Designing a minibinder against a Cytophagales GNAT-family acetyltransferase

This site posed a mixed chemical problem: a binder had to satisfy the backbone hydrogen-bonding groups along an exposed strand while accommodating greasy side chains and the polar glutamines of a neighbouring helix. The target was a GNAT-family acetyltransferase from Cytophagales, and the binder had 70 residues. All structures were modelled, and every effect on binding came from computation rather than experiment.

Target sequence: MKQLVYTTLHGPQEIKQLLALQQRNLPVNISTSEAHEQGFVTVEHDFELMQAMNSTEAHIIAKDGDTVVGYCLVMLESFQDRIPVLQPMFDLFGNLSYRQKPLSDYCFFVMGQVCIDKAYRGQGVFDGMYAQLGQVYGSKYDFVVTEVATRNQRSIKAHARVGFQLLHQYTDPRGEAWDIILWDF

Starting binder: GRKTVMLKLRDSRNGRTFFLRVDYDPDDPAEREAFLELLRYLRSRESSGGEDFTEAALVRFARELEERVQ

Computed backbone of the complex, before any changes:
């Protein structure tokens, strides 16, 4: 019998474990073959930023016992200045509509980053973390938004399985195409 | 074959909902009995008013059951 827990991030030890997991999955610390097959994270956070974000709305984590093995970052628009690489997406929000209304008419948040420890991939952790995210936030927010590189078909399919739908596509200043996707709770 | 069960639970101390995912083999008598004991534990805590029904306590109990099954 094996167990995992899906829950909200509680305290500083879990923040440290989350940051260590993020560090292991940065491009500089992952092989080219692993990056191609499994993906990688493109944004690095520090402890102070992670704590500030978690204090406003708690992040979602997966744990094996006391060990953080996956996370989904919950990010409000108020933090956009702290994560410049996501600015092209945030700039678009003012011009987007959903169901014939401006995005600003809704209460929503951004899933800023999803990451799963290599040893736990392909085991339903992704779906379990999103189930927890929906349970925690689904009555408070209208939907959650995230972006996925259009070329990352594995991530696009995984998010579609959760219930995300395409909202908008754009090309960033570096020439990368992105899907902005939305999960209506 | 092995089963995955998702249990939606509420921490009695902070009121937060969490999910416990349990993977077990119902054809293995030891694993089946451990899972049934976990369900009995959950039921007993529901009956006793739930004051000590926390995420930490549940994880600790479930880990003890896991260790007995080896």

The binder's second strand paired with target Lys2, Leu4 and Tyr6, while both its helices reached target Met1. Each round altered the best design so far, called the template. Mutations always refer to the binder.

Round 1 combined p.Asp23Phe in the second strand with p.Val59Tyr in the second helix, and the variant ranked far below the template for predicted binding. Asp23 had paired backbones with target Lys2, while Val59 had grazed target Val5 and Gly65. The variant could not be placed reliably. Either aromatic ring might have been too bulky.

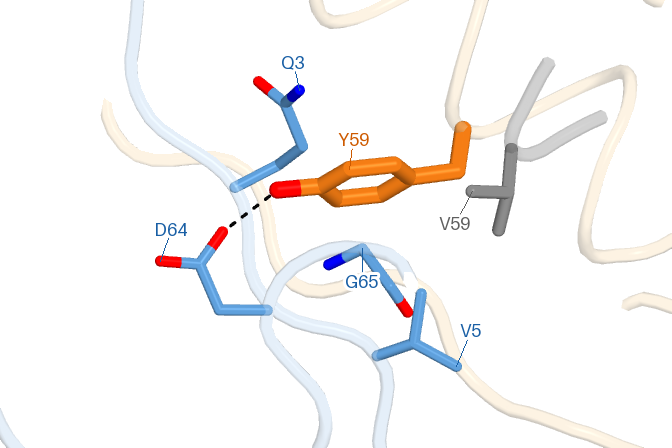
Binder p.Val59Tyr near target Gln3, Val5, Asp64 and Gly65, with the old side chain gray, the new one orange and target residues blue. Each close-up shows one of several predicted models, with close polar atoms joined by dashes; some don't hold up in repeat predictions, and the text doesn't count them.

Round 2 introduced p.Val22Tyr, which was expected to hold the target much more weakly. This second-strand valine had rested against target Met1. No dependable binding geometry emerged, possibly because tyrosine needed more room.

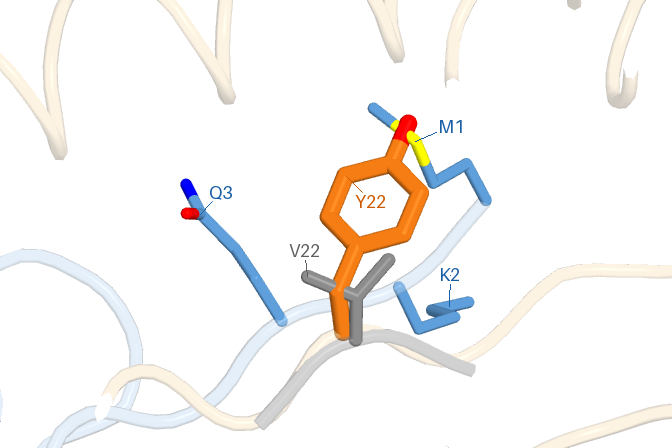
Binder p.Val22Tyr, overlaid on the earlier pose, near target Met1, Lys2 and Gln3.

Round 3 paired p.Arg21Tyr with p.Val59Leu and gave a predicted affinity loss. Arg21, in the second strand, had paired backbones with target Leu4, lain against Leu4 and Tyr6, and hydrogen-bonded to Tyr6 and the Gln123 backbone. A rigid ring might not have reproduced that reach, but the variant's placement was uncertain and the larger Leu59 could also have contributed.

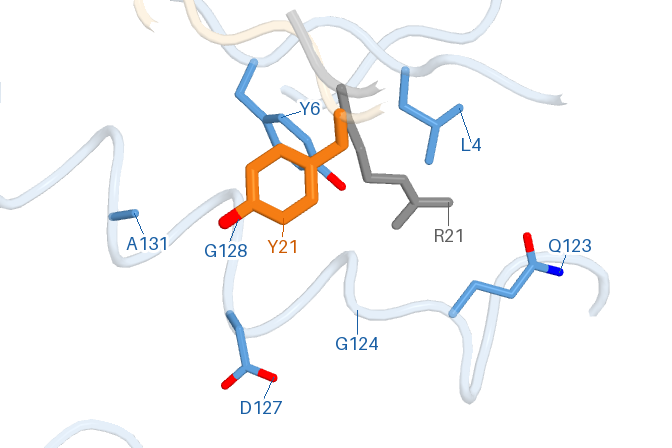
Binder p.Arg21Tyr near target Leu4, Tyr6, Gln123 and Gly124.

Following p.Val22Asp and p.Asp23Gln in round 4, the target was predicted to be bound far worse than by the template. The contacts with target Met1 and Lys2 gave way to an unresolved interface. A carboxylate beside methionine was a plausible liability, although neither mutation was isolated.

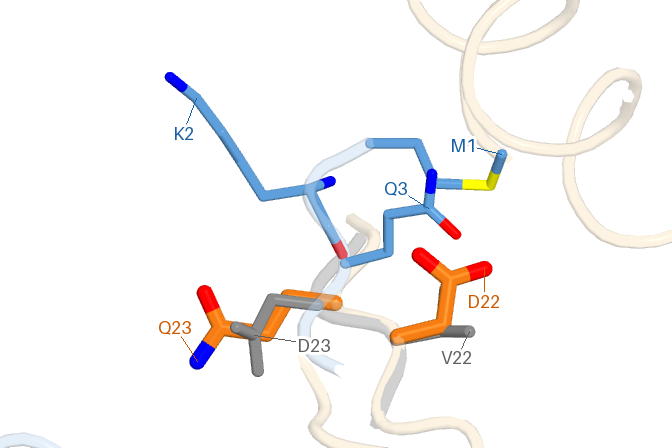
Binder p.Val22Asp and p.Asp23Gln, overlaid on the earlier pose, near target Met1, Lys2 and Gln3.

After p.Ala34Val in round 5, the modelled binder held on much more loosely. Ala34, in the first helix, had touched target Met1 with its methyl group. The variant found no trustworthy fit, suggesting little space for a branched side chain, which also suits helices less well.

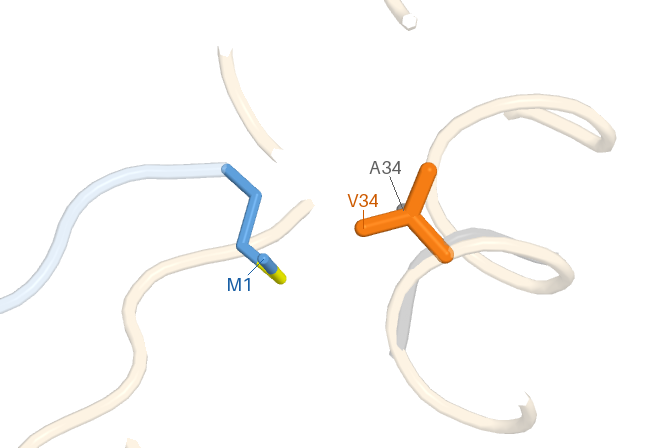
Binder p.Ala34Val, overlaid on the earlier pose, beside target Met1.

In round 6, the binder with p.Arg21Lys and p.Glu55Ile greatly underperformed the template in the calculation. Glu55, in the second helix, had touched target Val5 and Thr7, hydrogen-bonded to Thr7 and formed a salt bridge with Lys63. Isoleucine could supply neither polar interaction, and lysine lacked arginine's broad hydrogen-bonding head. With no credible complex, their effects remained inseparable.

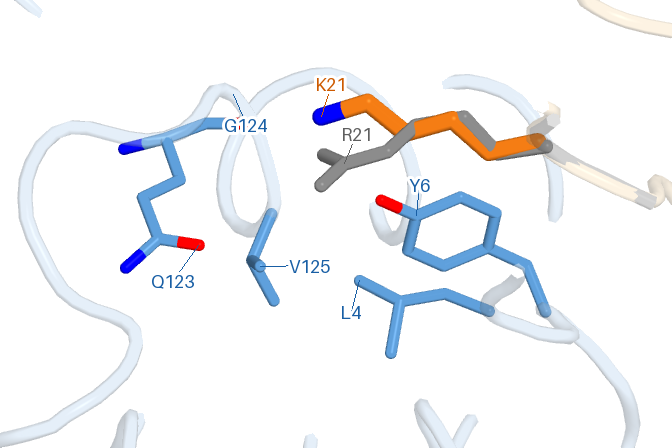
Binder p.Arg21Lys, overlaid on the earlier pose, near target Leu4, Tyr6 and Gln123.

Round 7 tested p.Asp23Leu alone, which ranked far lower for predicted binding. Its position on the target was indeterminate. Leucine could in principle have kept the backbone bond to target Lys2, so that contact did not explain the loss.

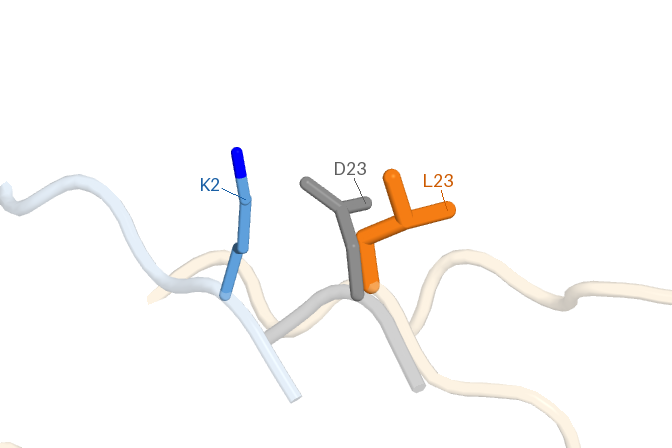
Binder p.Asp23Leu beside target Lys2.

With p.Asp23Glu in round 8, the target was expected to be held far more weakly. Pairing with target Lys2 could no longer be established. Since glutamate kept the charge, aspartate's shorter length or local conformational preferences may have mattered.

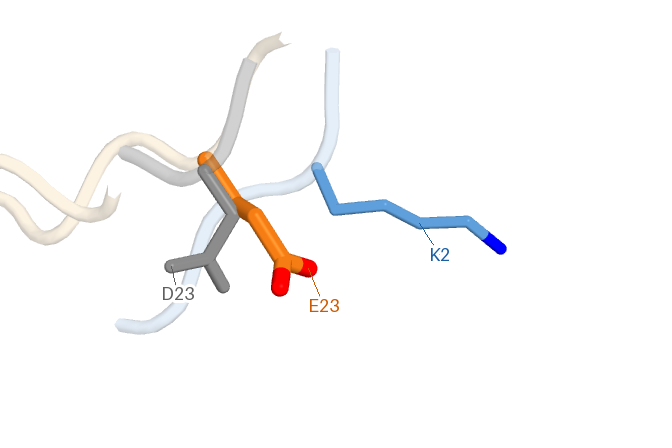
Binder p.Asp23Glu, overlaid on the earlier pose, beside target Lys2.

Round 9 joined p.Glu55Met to p.Arg63Ile and produced a large predicted affinity loss. These second-helix residues had formed salt bridges with target Lys63 and Asp66, respectively. Neutral replacements could form neither, which perhaps explained the unsettled model, though neither could be blamed individually.

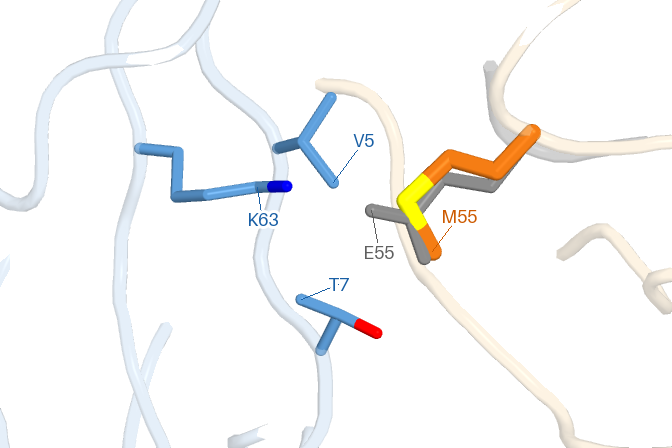
Binder p.Glu55Met, overlaid on the earlier pose, near target Val5, Thr7 and Lys63.

Following p.Arg21Glu in round 10, predicted binding was about as good as the template's. Glutamate kept the backbone bond to target Leu4 and both the hydrogen bond and packing with Tyr6, but lost the Leu4 packing and Gln123 bond. Binder Val22 gained contact with target Gln3. Positive charge thus appeared dispensable here. The mutation was not kept.

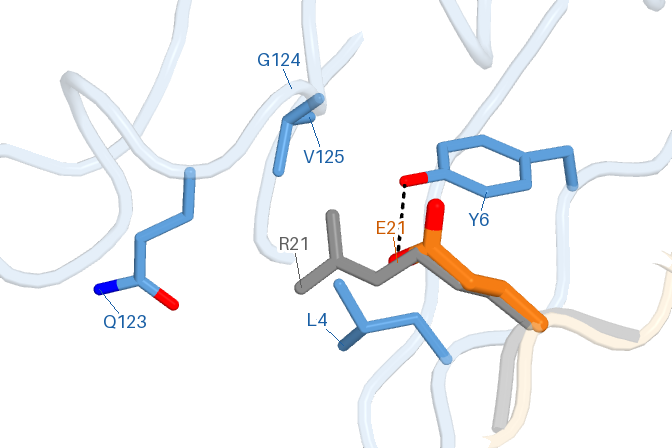
Binder p.Arg21Glu near target Leu4, Tyr6 and Gln123.

After p.Met6Phe and p.Asp23Leu in round 11, the binder was predicted to hold on more loosely. Met6, in the first strand, had leaned on target Tyr6. The drop was smaller than with p.Asp23Leu alone, but both models were too uncertain to establish any benefit from aromatic packing.

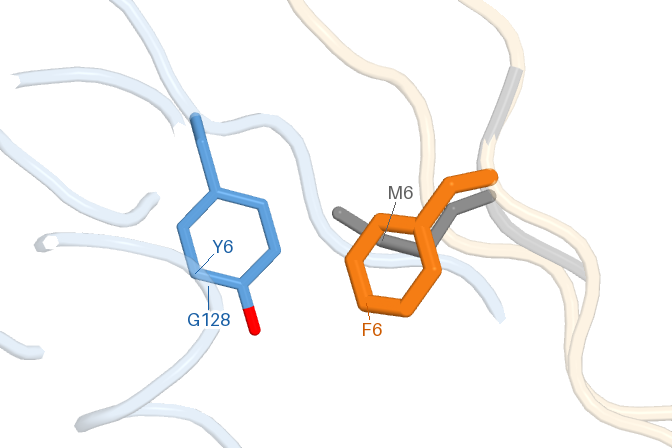
Binder p.Met6Phe near target Tyr6 and Gly128.

In round 12, the binder with p.Asp23Lys fell far short of the template in computed binding. It too lacked a reliable placement. Repulsion from target Lys2 was conceivable, but could not account for the similar losses with leucine and glutamate, which pointed to something particular to aspartate.

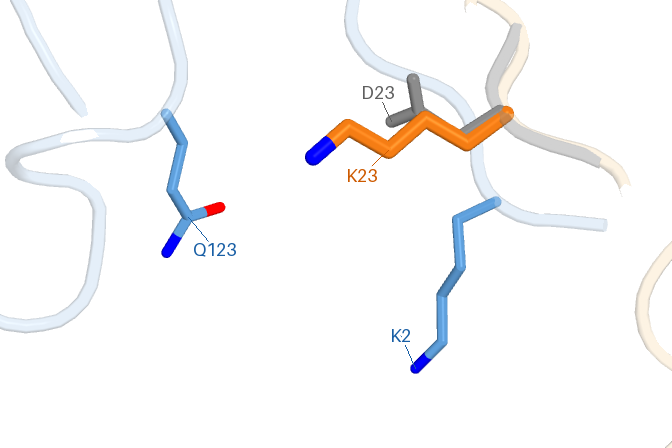
Binder p.Asp23Lys, overlaid on the earlier pose, near target Lys2 and Gln123.

Round 13 introduced p.Lys8Pro, which ranked far higher for predicted binding and became the template. This first-strand lysine had touched target Gln135, whereas proline made no lasting target contact. Binder Arg16 now lay against and hydrogen-bonded to target His10, and binder Phe19 gained a backbone hydrogen bond to target Gln132, although binder Thr17 lost contact with Gln135. The benefit was probably indirect, perhaps from proline restricting the backbone and repositioning the adjacent strand.

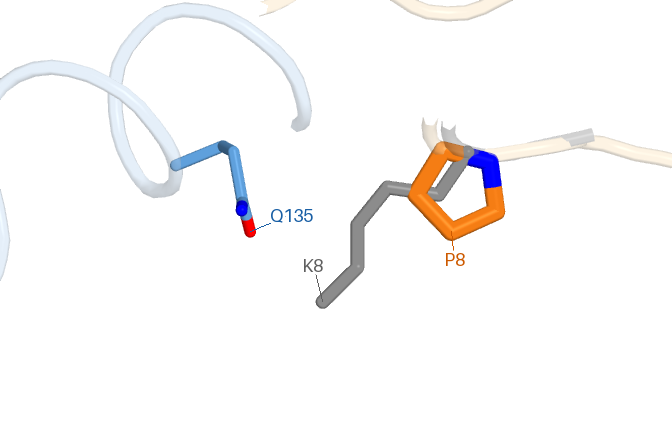
Binder p.Lys8Pro near target Gln135.

With p.Arg16Asn in round 14, the target was expected to be held more tightly, and the mutation was carried forward. The shorter second-strand residue gave up arginine's hold on target His10 and only brushed Thr8 and His10. Binder Thr17 regained target Gln135 and binder Glu31 settled against target Met1, while the Phe19 bond to target Gln132 and a contact from binder Glu66 to Met1 disappeared. These exchanges did not clearly explain the gain.

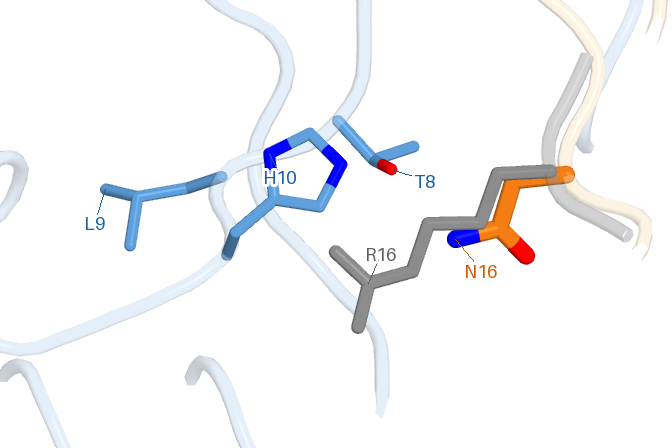
Binder p.Arg16Asn near target Thr8, Leu9 and His10.

Round 15 tried p.Ala34Gly, giving a predicted affinity loss, and alanine stayed. Glycine scarcely reached target Met1, and binder Glu31 lost both its packing and its hydrogen bond to the Met1 backbone. Together with the valine result, this suggested that alanine filled a small space while supporting the helix.

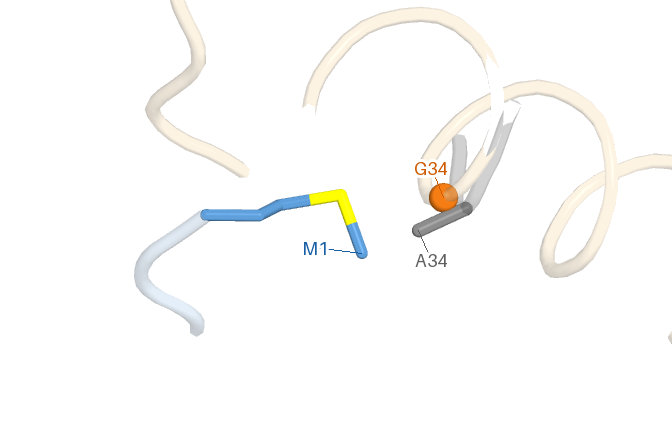
Binder p.Ala34Gly beside target Met1.

Following p.Thr17Val and p.Phe19Ile in round 16, the target was predicted to be bound better, and both second-strand mutations entered the template. Val17 kept the backbone bond to target Gln132 and contact with Gln135, and added Val136. Ile19 kept the backbone pairing with target Tyr6 and packing with Tyr6, Ala131 and Gln132, but left Gln135. Binder Glu66 regained target Met1, while binder Glu55 lost its salt bridge to target Lys63. Branched, nonpolar side chains plausibly suited both the strand and the facing helix, but neither mutation was tested alone.

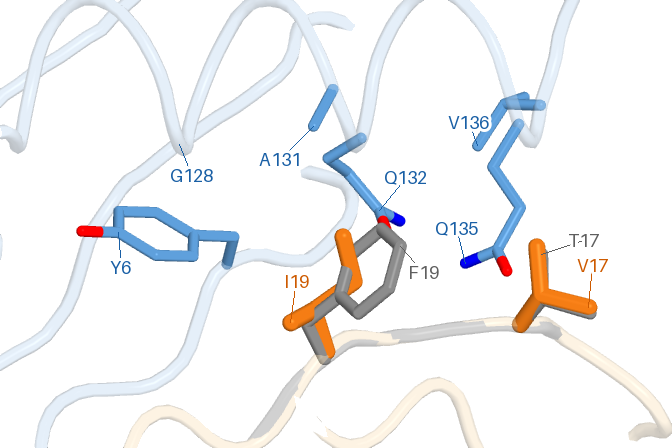
Binder p.Thr17Val and p.Phe19Ile near target Tyr6, Ala131, Gln132, Gln135 and Val136.

After p.Glu66Asn in round 17, the modelled binder held on about as tightly as the template, which was retained. This second-helix residue still touched target Met1 and added a hydrogen bond to its backbone. Binder Glu31 lost its packing there, possibly offsetting the new bond.

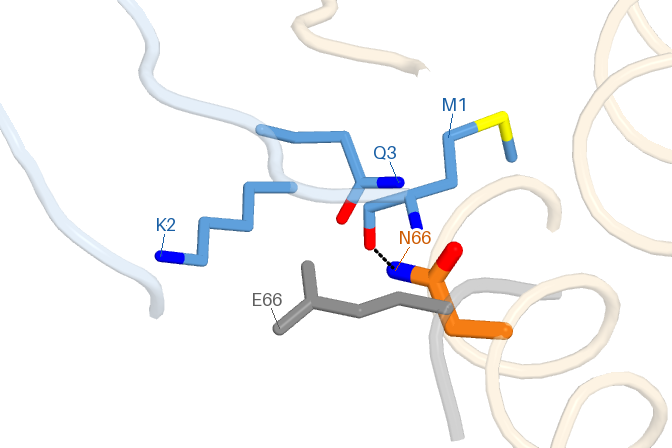
Binder p.Glu66Asn near target Met1, Lys2 and Gln3.

The best design carried p.Lys8Pro, p.Arg16Asn, p.Thr17Val and p.Phe19Ile. It ranked far above the start for predicted binding, with a confidently modelled interface.

Final binder: GRKTVMLPLRDSRNGNVFILRVDYDPDDPAEREAFLELLRYLRSRESSGGEDFTEAALVRFARELEERVQ

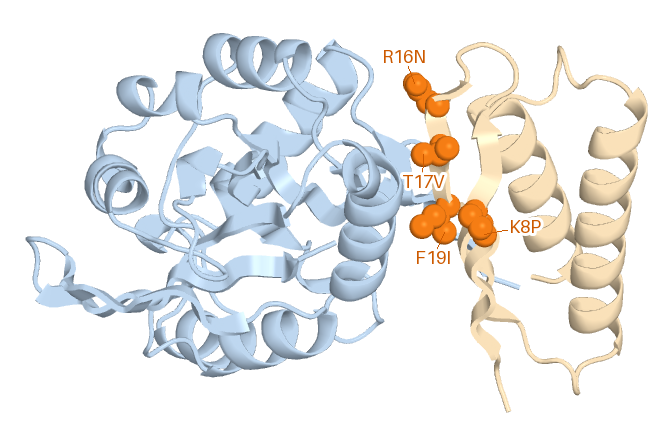
The final complex, with the target pale blue, the binder pale orange and side chains that differ from the start as orange spheres.

The predictions favored a strand whose positions 19, 21 and 23 paired with target Tyr6, Leu4 and Lys2. Position 21 accepted arginine or glutamate, both hydrogen-bonding to Tyr6, whereas every replacement of Asp23 fared worse. Val17 and Ile19 together suited the target helix, supported by Pro8 and Asn16, which made little direct contact. Target Met1 was best served by compact Val22 and Ala34, with Glu31 bonding to its backbone and either glutamate or asparagine at position 66. Glu55 and Val59 covered target Thr7 and Val5; nonpolar replacements at 55 and larger residues at 59 lost ground, though only in combinations. The clearest things to avoid were added bulk at 22 or 34, glycine at 34 and substitution at 23, bearing in mind that most of those losses arose on the starting design and yielded no reliable structure.